Researcher: The target is a lysozyme inhibitor LprI-like N-terminal domain-containing protein from Gammaproteobacteria.

Target sequence: MKIRVALLLVLLLPFSSHAQEFVEKPINKFPTLADFSSVSEFENNINEYVQECLYNSGGGSLVRRCFVSYELWDRELNHYYQLLYKSSDESTKKLLIMSQRSWLKSRDDTIQFNSHLLDDKYNKQGTMYLAMRADEVNTIISPIIKNRALLLKMWFELKGNH

Starting minibinder sequence: MSEESRRRALEFLSQFDPEEIRRAAGGDRDALLRLAEKMQRKAREEGRDPDSDEVTFLAQLLLAAMLAAAARRR

Here is the predicted structure of the unmutated complex.
Amino acid sequence: MKIRVALLLVLLLPFSSHAQEFVEKPINKFPTLADFSSVSEFENNINEYVQECLYNSGGGSLVRRCFVSYELWDRELNHYYQLLYKSSDESTKKLLIMSQRSWLKSRDDTIQFNSHLLDDKYNKQGTMYLAMRADEVNTIISPIIKNRALLLKMWFELKGNH
Amino acid sequence: MSEESRRRALEFLSQFDPEEIRRAAGGDRDALLRLAEKMQRKAREEGRDPDSDEVTFLAQLLLAAMLAAAARRR
Repeated sequence: MKIRVALLLVLLLPFSSHAQEFVEKPINKFPTLADFSSVSEFENNINEYVQECLYNSGGGSLVRRCFVSYELWDRELNHYYQLLYKSSDESTKKLLIMSQRSWLKSRDDTIQFNSHLLDDKYNKQGTMYLAMRADEVNTIISPIIKNRALLLKMWFELKGNH
Repeated sequence: MSEESRRRALEFLSQFDPEEIRRAAGGDRDALLRLAEKMQRKAREEGRDPDSDEVTFLAQLLLAAMLAAAARRR
């Protein structure tokens, strides 16, 4: 028996002390950024979900639904954009809209270029490559969404502290 | 996850290089990609579906371990 491989695999196969059937969670049921004392705690909550989802997915192409970081940061981004928009006079709204449109264009062009590179890297047939690609997309792109969300949050807070 | 499913995954995984498994689980994405290719090839050689749930599930477990290792380094 190869005890060292078995030890590593046991560490990969978690035995939760709260042994519960995993159920996919809709985006609107996740706690918001504001529910946590820090960005790190918000992200730890996301990472715990992703790991449990992957461990309980049973394989197949639907495992791509585990990678929720992009969607959660997009939710936060839209939330703070709306707060900033609603708190702004008309001239400030026009500048905000212009900034957002430019950012969305840059985001879309970045996603398109990333897809080009990853299509080349993952040009193999197989469901496992779909999961690996989805993970890498989320790893590369989610920080771009996160950074914009946090910037919009900072701008909203700047207005409120005057 | 069933105990039988875990046992079958361990048995299949034991056929591969333990050093490469360790690297993949520790965050080496290229090692994970090489393992995925080897697991798929091994499944074909044994007359299994290279997209079987058993093969893809094992790759997903290694992916989860790799992500956990990467998160600790941020």

All structures and changes in binding discussed here are computed predictions, not laboratory measurements.

What happens in the first trial, with A59V in the binder's helix 4?

Modeller: The modelled interaction gets much stronger. Alanine touches only the target's M128, whereas valine reaches M132 as well, and binder L67 picks up a contact with target Q51. The larger nonpolar side chain probably fills the space beside the methionines better. A59V enters the baseline.

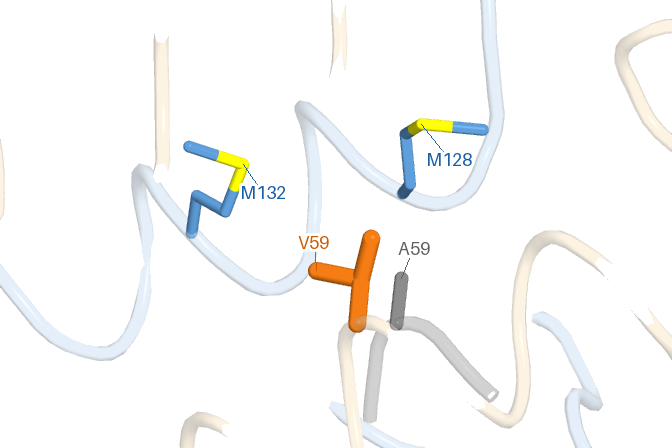
A59V beside target M128 and M132, with the old side chain in gray, the new one in orange and target residues in blue. Throughout, dashed lines are the polar contacts of just the one model drawn; only those that persist from model to model count as bonds in the text.

Researcher: What about V59D, together with R74G at the binder's C-terminus?

Modeller: That pair is predicted to impair binding severely, so the baseline stays. Aspartate keeps target M128 but loses M132, the binder shifts, and its A36 and Q40 lose contacts too. Binder R74 only grazes the target to begin with, so a charge placed among methionines is the likelier cause, though the replacements aren't separated.

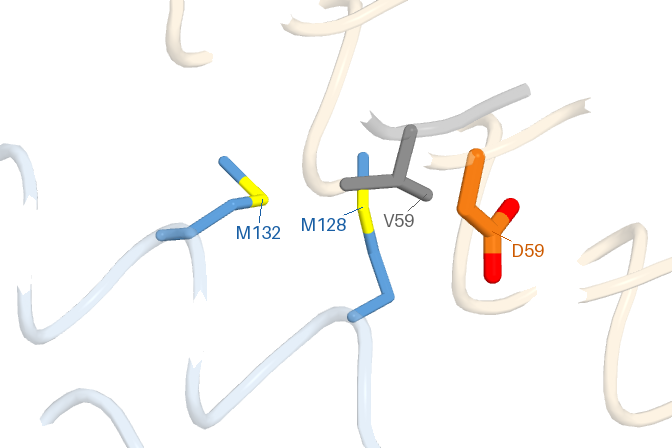
V59D with target M128 and M132.

Researcher: How do M1F at the binder's N-terminus and A68K in helix 4 fare?

Modeller: The design ranks about the same, and neither is kept. Phenylalanine reaches target G58, where methionine has no stable contact. Lysine, like alanine, merely brushes target Q51, and binder A36 loses touch with target Y129.

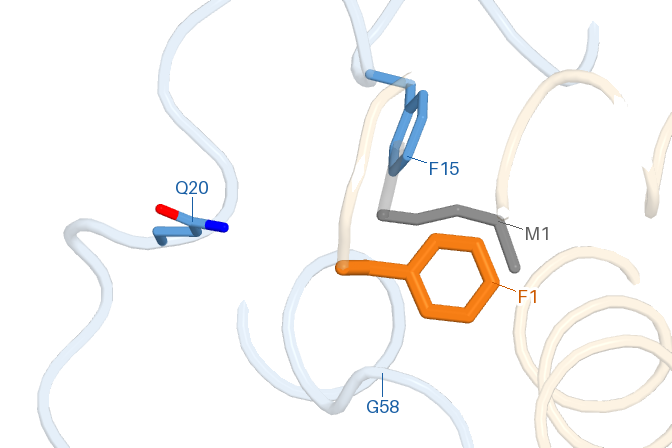
M1F with target F15, Q20 and G58.

Researcher: And Q60K with L67R, both in helix 4?

Modeller: This version is predicted to bind more tightly. K60 retains glutamine's hydrogen bond to target S57 and contact with V63, trades backbone bonds at G59 and G60 for ones at S57 and G58, and lies against L54. At position 67, leucine rests on target V50 and Q51; arginine keeps V50, touches F67, hydrogen-bonds to N47 and forms a salt bridge with D135.

Long basic side chains may suit these sites because their stems pack while their tips reach oxygen atoms. Neither can be credited alone, and both join the baseline despite some contacts lost elsewhere.

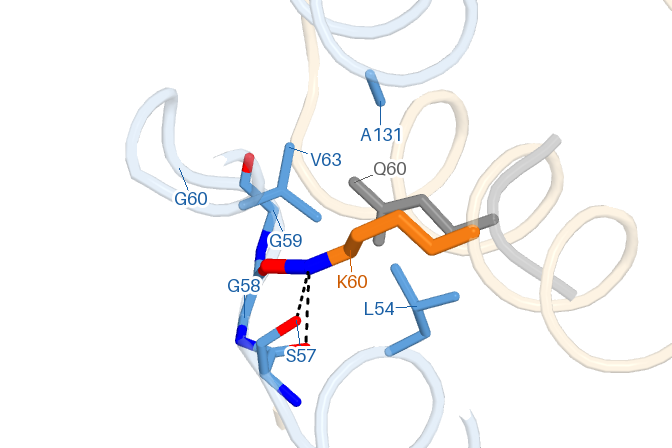
Q60K among target L54, S57, G58, G59, G60, V63 and A131.

Researcher: In the same helix, what do V55L and A64I do?

Modeller: They are expected to help, and both are carried forward. L55 sits against target M128, just as valine does. I64 keeps alanine's contacts with target Q51 and L54 and extends to Y55, although binder D51, L63 and R67 each give up some packing. Fuller nonpolar coverage is a plausible reason, but either replacement could be responsible.

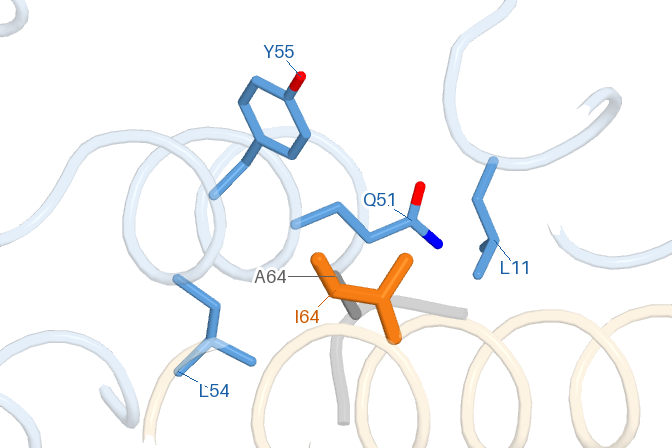
A64I with target L11, Q51, L54 and Y55.

Researcher: What comes of R29L and Q40R in helix 3?

Modeller: The design ranks far lower and is set aside. L29 still touches target E136, but loses arginine's salt bridge to D135 and hydrogen bond to T139. R40 preserves glutamine's bond to the target's Q125 backbone and its packing against M128 and Y129, but not the hydrogen bond to Y129. The missing polar links probably matter, though their shares of the drop are unknown.

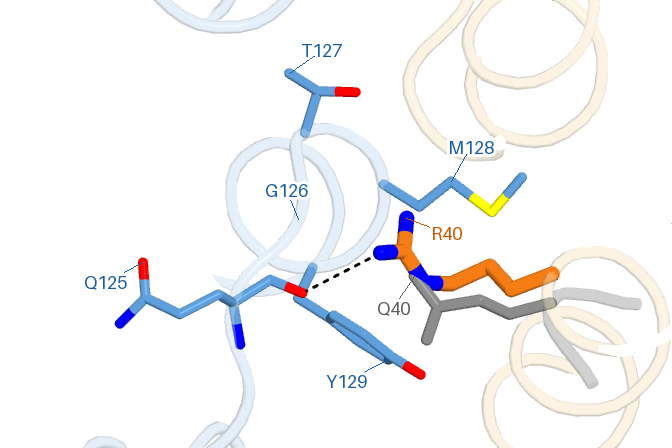
Q40R beside target Q125, G126, T127, M128 and Y129.

Researcher: What is the effect of E11A in helix 1?

Modeller: Predicted binding is essentially unchanged, and the baseline stands. Neither glutamate nor alanine makes lasting contact with the target, which is presumably why removing the charge matters little.

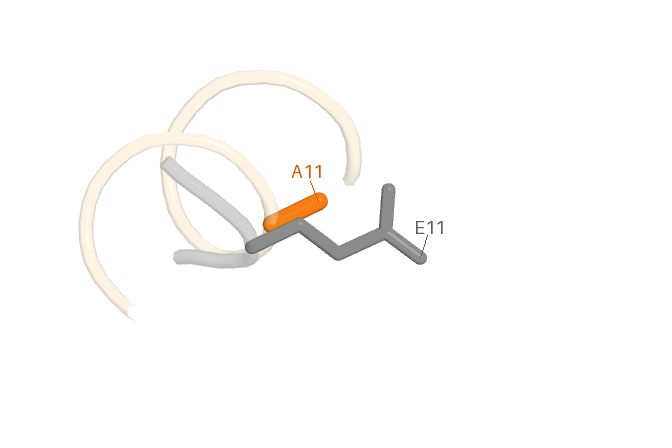
E11A, with no target residue near enough to be drawn.

Researcher: And L13F, also in helix 1?

Modeller: It ranks level with the baseline and isn't adopted. Unlike leucine, phenylalanine reaches target L9, and binder L33 gains a contact with target M132. Added contacts evidently need not raise a design's rank.

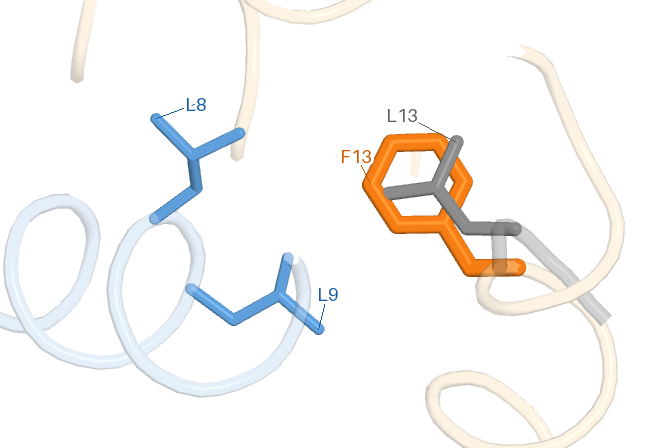
L13F near target L8 and L9.

Researcher: How does L32Q in helix 3 compare?

Modeller: The modelled interaction stays about as strong. Leucine lies against target M132, while glutamine only skims it, and binder R67 regains target F67. Close packing at position 32 seems dispensable, but the baseline keeps leucine.

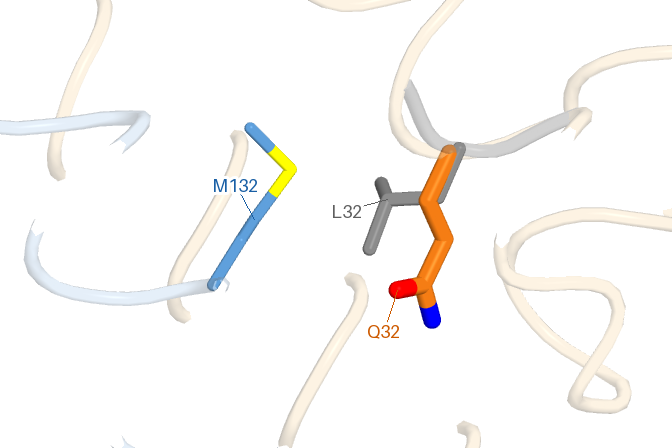
L32Q beside target M132.

Researcher: What does L63I do in helix 4?

Modeller: It is expected neither to help nor to hurt, so leucine stays. Both side chains contact target A131 and D135, and isoleucine adds F67 and M132. The site appears to accept either shape of a nonpolar side chain this size.

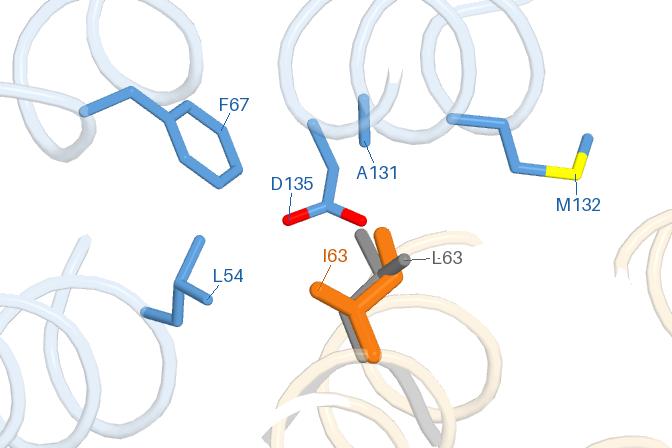
L63I among target L54, F67, A131, M132 and D135.

Researcher: What if the replacements there are L63E and neighbouring I64L?

Modeller: That design is predicted to bind much more weakly and is dropped. E63 gives up leucine's packing and puts a negative charge next to target D135. L64 holds target Q51 and L54 but loses Y55, as do binder R6 and L61 in their packing. A new salt bridge from binder D30 to target K121 doesn't compensate. Charge repulsion is a likely cause, though I64L may contribute.

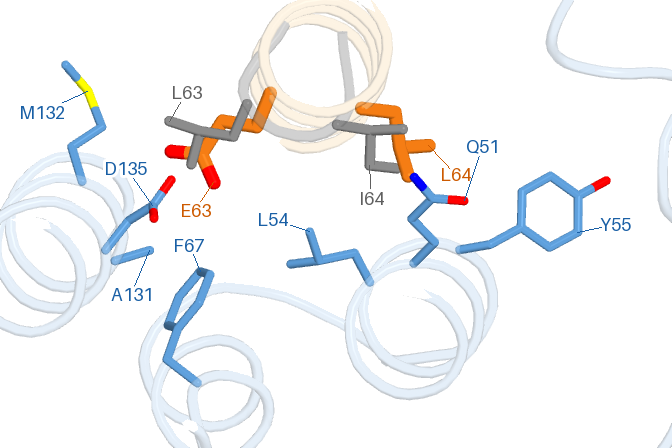
L63E and I64L with target Q51, L54, Y55, F67, A131, M132 and D135.

Researcher: How about L61Y, in the same helix?

Modeller: The ranking hardly moves, and L61 remains. Leucine contacts target Y55; tyrosine instead lies against target L9, L12 and L13 and hydrogen-bonds to the L9 backbone. This looks like an even exchange of one patch for another.

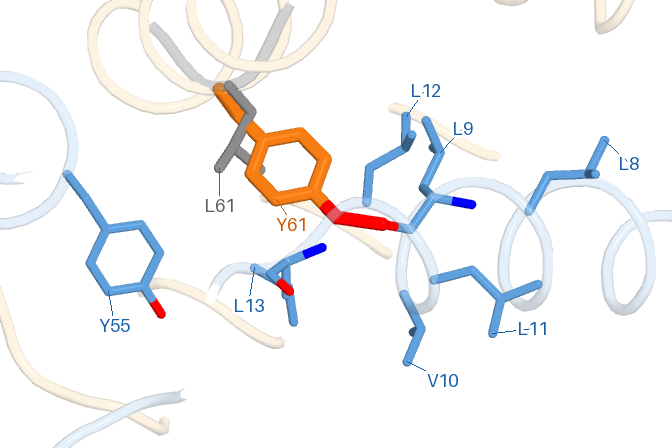
L61Y with target L8 through L13 and Y55.

Researcher: What follows from I21V in helix 2 with R67K in helix 4?

Modeller: Binding is predicted to stay much the same, so neither is kept. Position 21 has no stable target contact either way. K67 loses arginine's hydrogen bond to target N47, but keeps the V50 contact and the D135 salt bridge and touches F67. This suggests that the positive charge matters more than which basic residue supplies it.

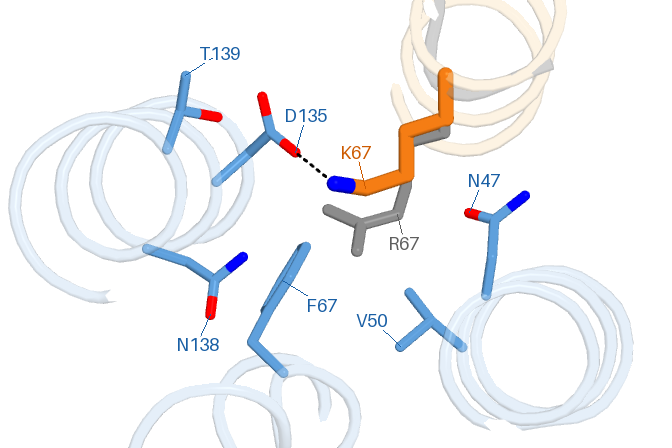
R67K among target N47, V50, F67, D135, N138 and T139.

Researcher: And R67M combined with I64L?

Modeller: The modelled interaction gets weaker, leaving the baseline in place. Methionine rests against target N47 and V50, with no hydrogen bond to N47 or salt bridge to D135. Here L64 contacts target Q51, L54 and Y55, just as isoleucine does. Since lysine is tolerated at 67, the lost charge is the likelier explanation, but this trial doesn't rule out a cost from I64L.

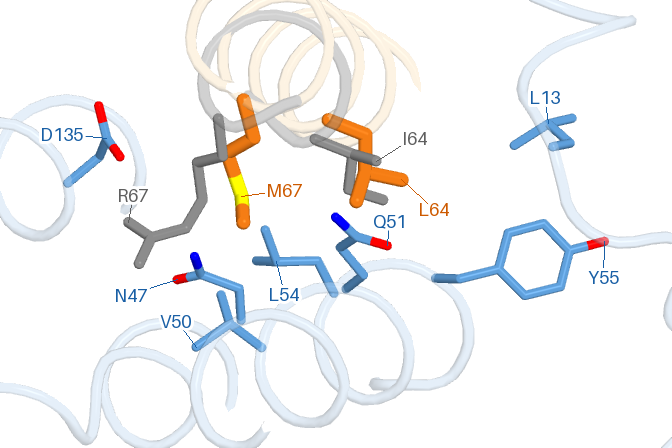
R67M and I64L with target L13, N47, V50, Q51, L54, Y55 and D135.

Researcher: Where do A68S in helix 4 and R74Y at the C-terminus leave the design?

Modeller: At about the same rank, with neither carried forward. Serine turns alanine's glancing contact with target Q51 into a hydrogen bond. Tyrosine loses arginine's salt bridge to target E43 and finds no lasting partner. The effects may cancel, or both may be small.

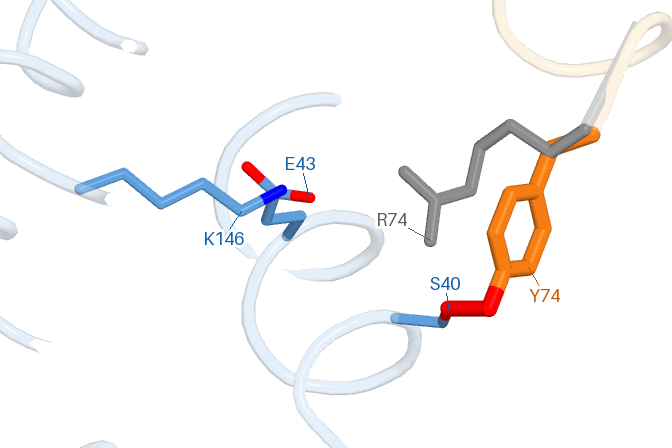
R74Y with target S40, E43 and K146.

Researcher: What happens with D51V, in the loop before helix 4?

Modeller: Little change in binding is expected, and D51 stays. Aspartate touches target G126 and hydrogen-bonds to the side chain and backbone of T127; valine simply nestles against Q125 and G126. New contacts elsewhere, including binder A36 with target Y129, may offset the lost bonds.

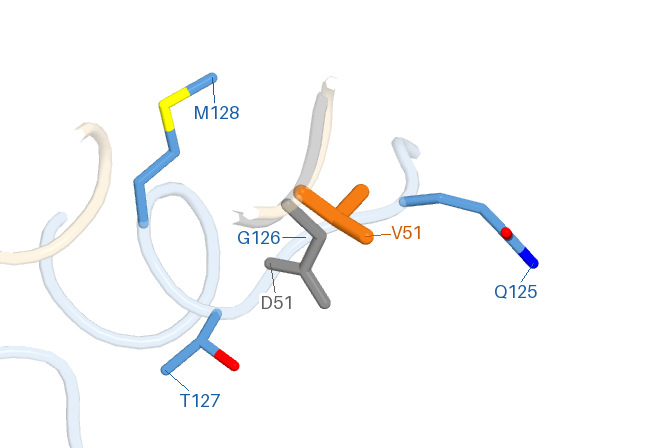
D51V beside target Q125, G126, T127 and M128.

Researcher: And L10S in helix 1, with F16S in the loop after it?

Modeller: The pair is expected to hurt and isn't kept. Neither original residue has a stable target contact, and S10 only grazes target L9 and L12, so direct contacts don't explain the result. The binder shifts, however: its A36 leaves target M128 and M132, and its R22 approaches the like-charged target R4. The two nonpolar residues may support the binder's own fold.

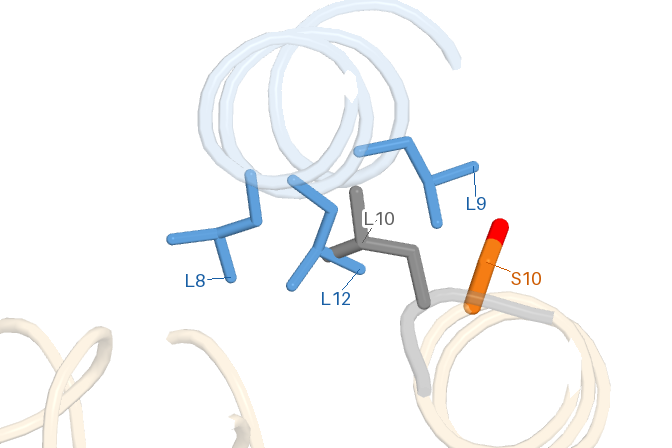
L10S near target L8, L9 and L12.

Researcher: Which design ranks highest overall?

Modeller: The baseline carrying V55L, A59V, Q60K, A64I and L67R. It is predicted to bind far more tightly than the start, and its interface is modelled with confidence.

Its sequence is: MSEESRRRALEFLSQFDPEEIRRAAGGDRDALLRLAEKMQRKAREEGRDPDSDELTFLVKLLLIAMRAAAARRR

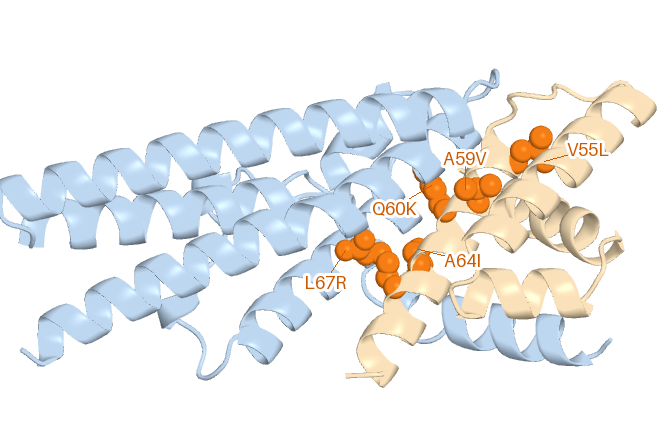
The whole final complex, with the target in pale blue, the binder in pale orange and side chains that differ from the start as orange spheres.

Researcher: So what does this target want from a binder?

Modeller: The predictions favor nonpolar packing from helices 3 and 4, supported by positive charge near target D135. Binder A36, L55 and V59 cover the patch formed by target M128 and M132, and valine over alanine at 59 is the clearest single preference. Binder I64 meets target L54 and Y55, while K60 reaches the backbone at target S57 and G58, though the evidence for 55, 60, 64 and 67 comes from paired replacements.

Near target D135, the favored binder residues are arginine or lysine at 67 and leucine or isoleucine at 63. Keeping binder R29 for its salt bridge to D135, together with Q40 for its hydrogen bond to target Y129, is favored too. Binder positions 11, 13, 32, 51 and 61 tolerate the replacements tried, without gain.

What to avoid is also inferred from pairs: an acidic side chain at binder position 59 or 63, loss of the positive charge at 29 or 67, and small polar residues in place of L10 and F16, even though those two make no stable contact with the target.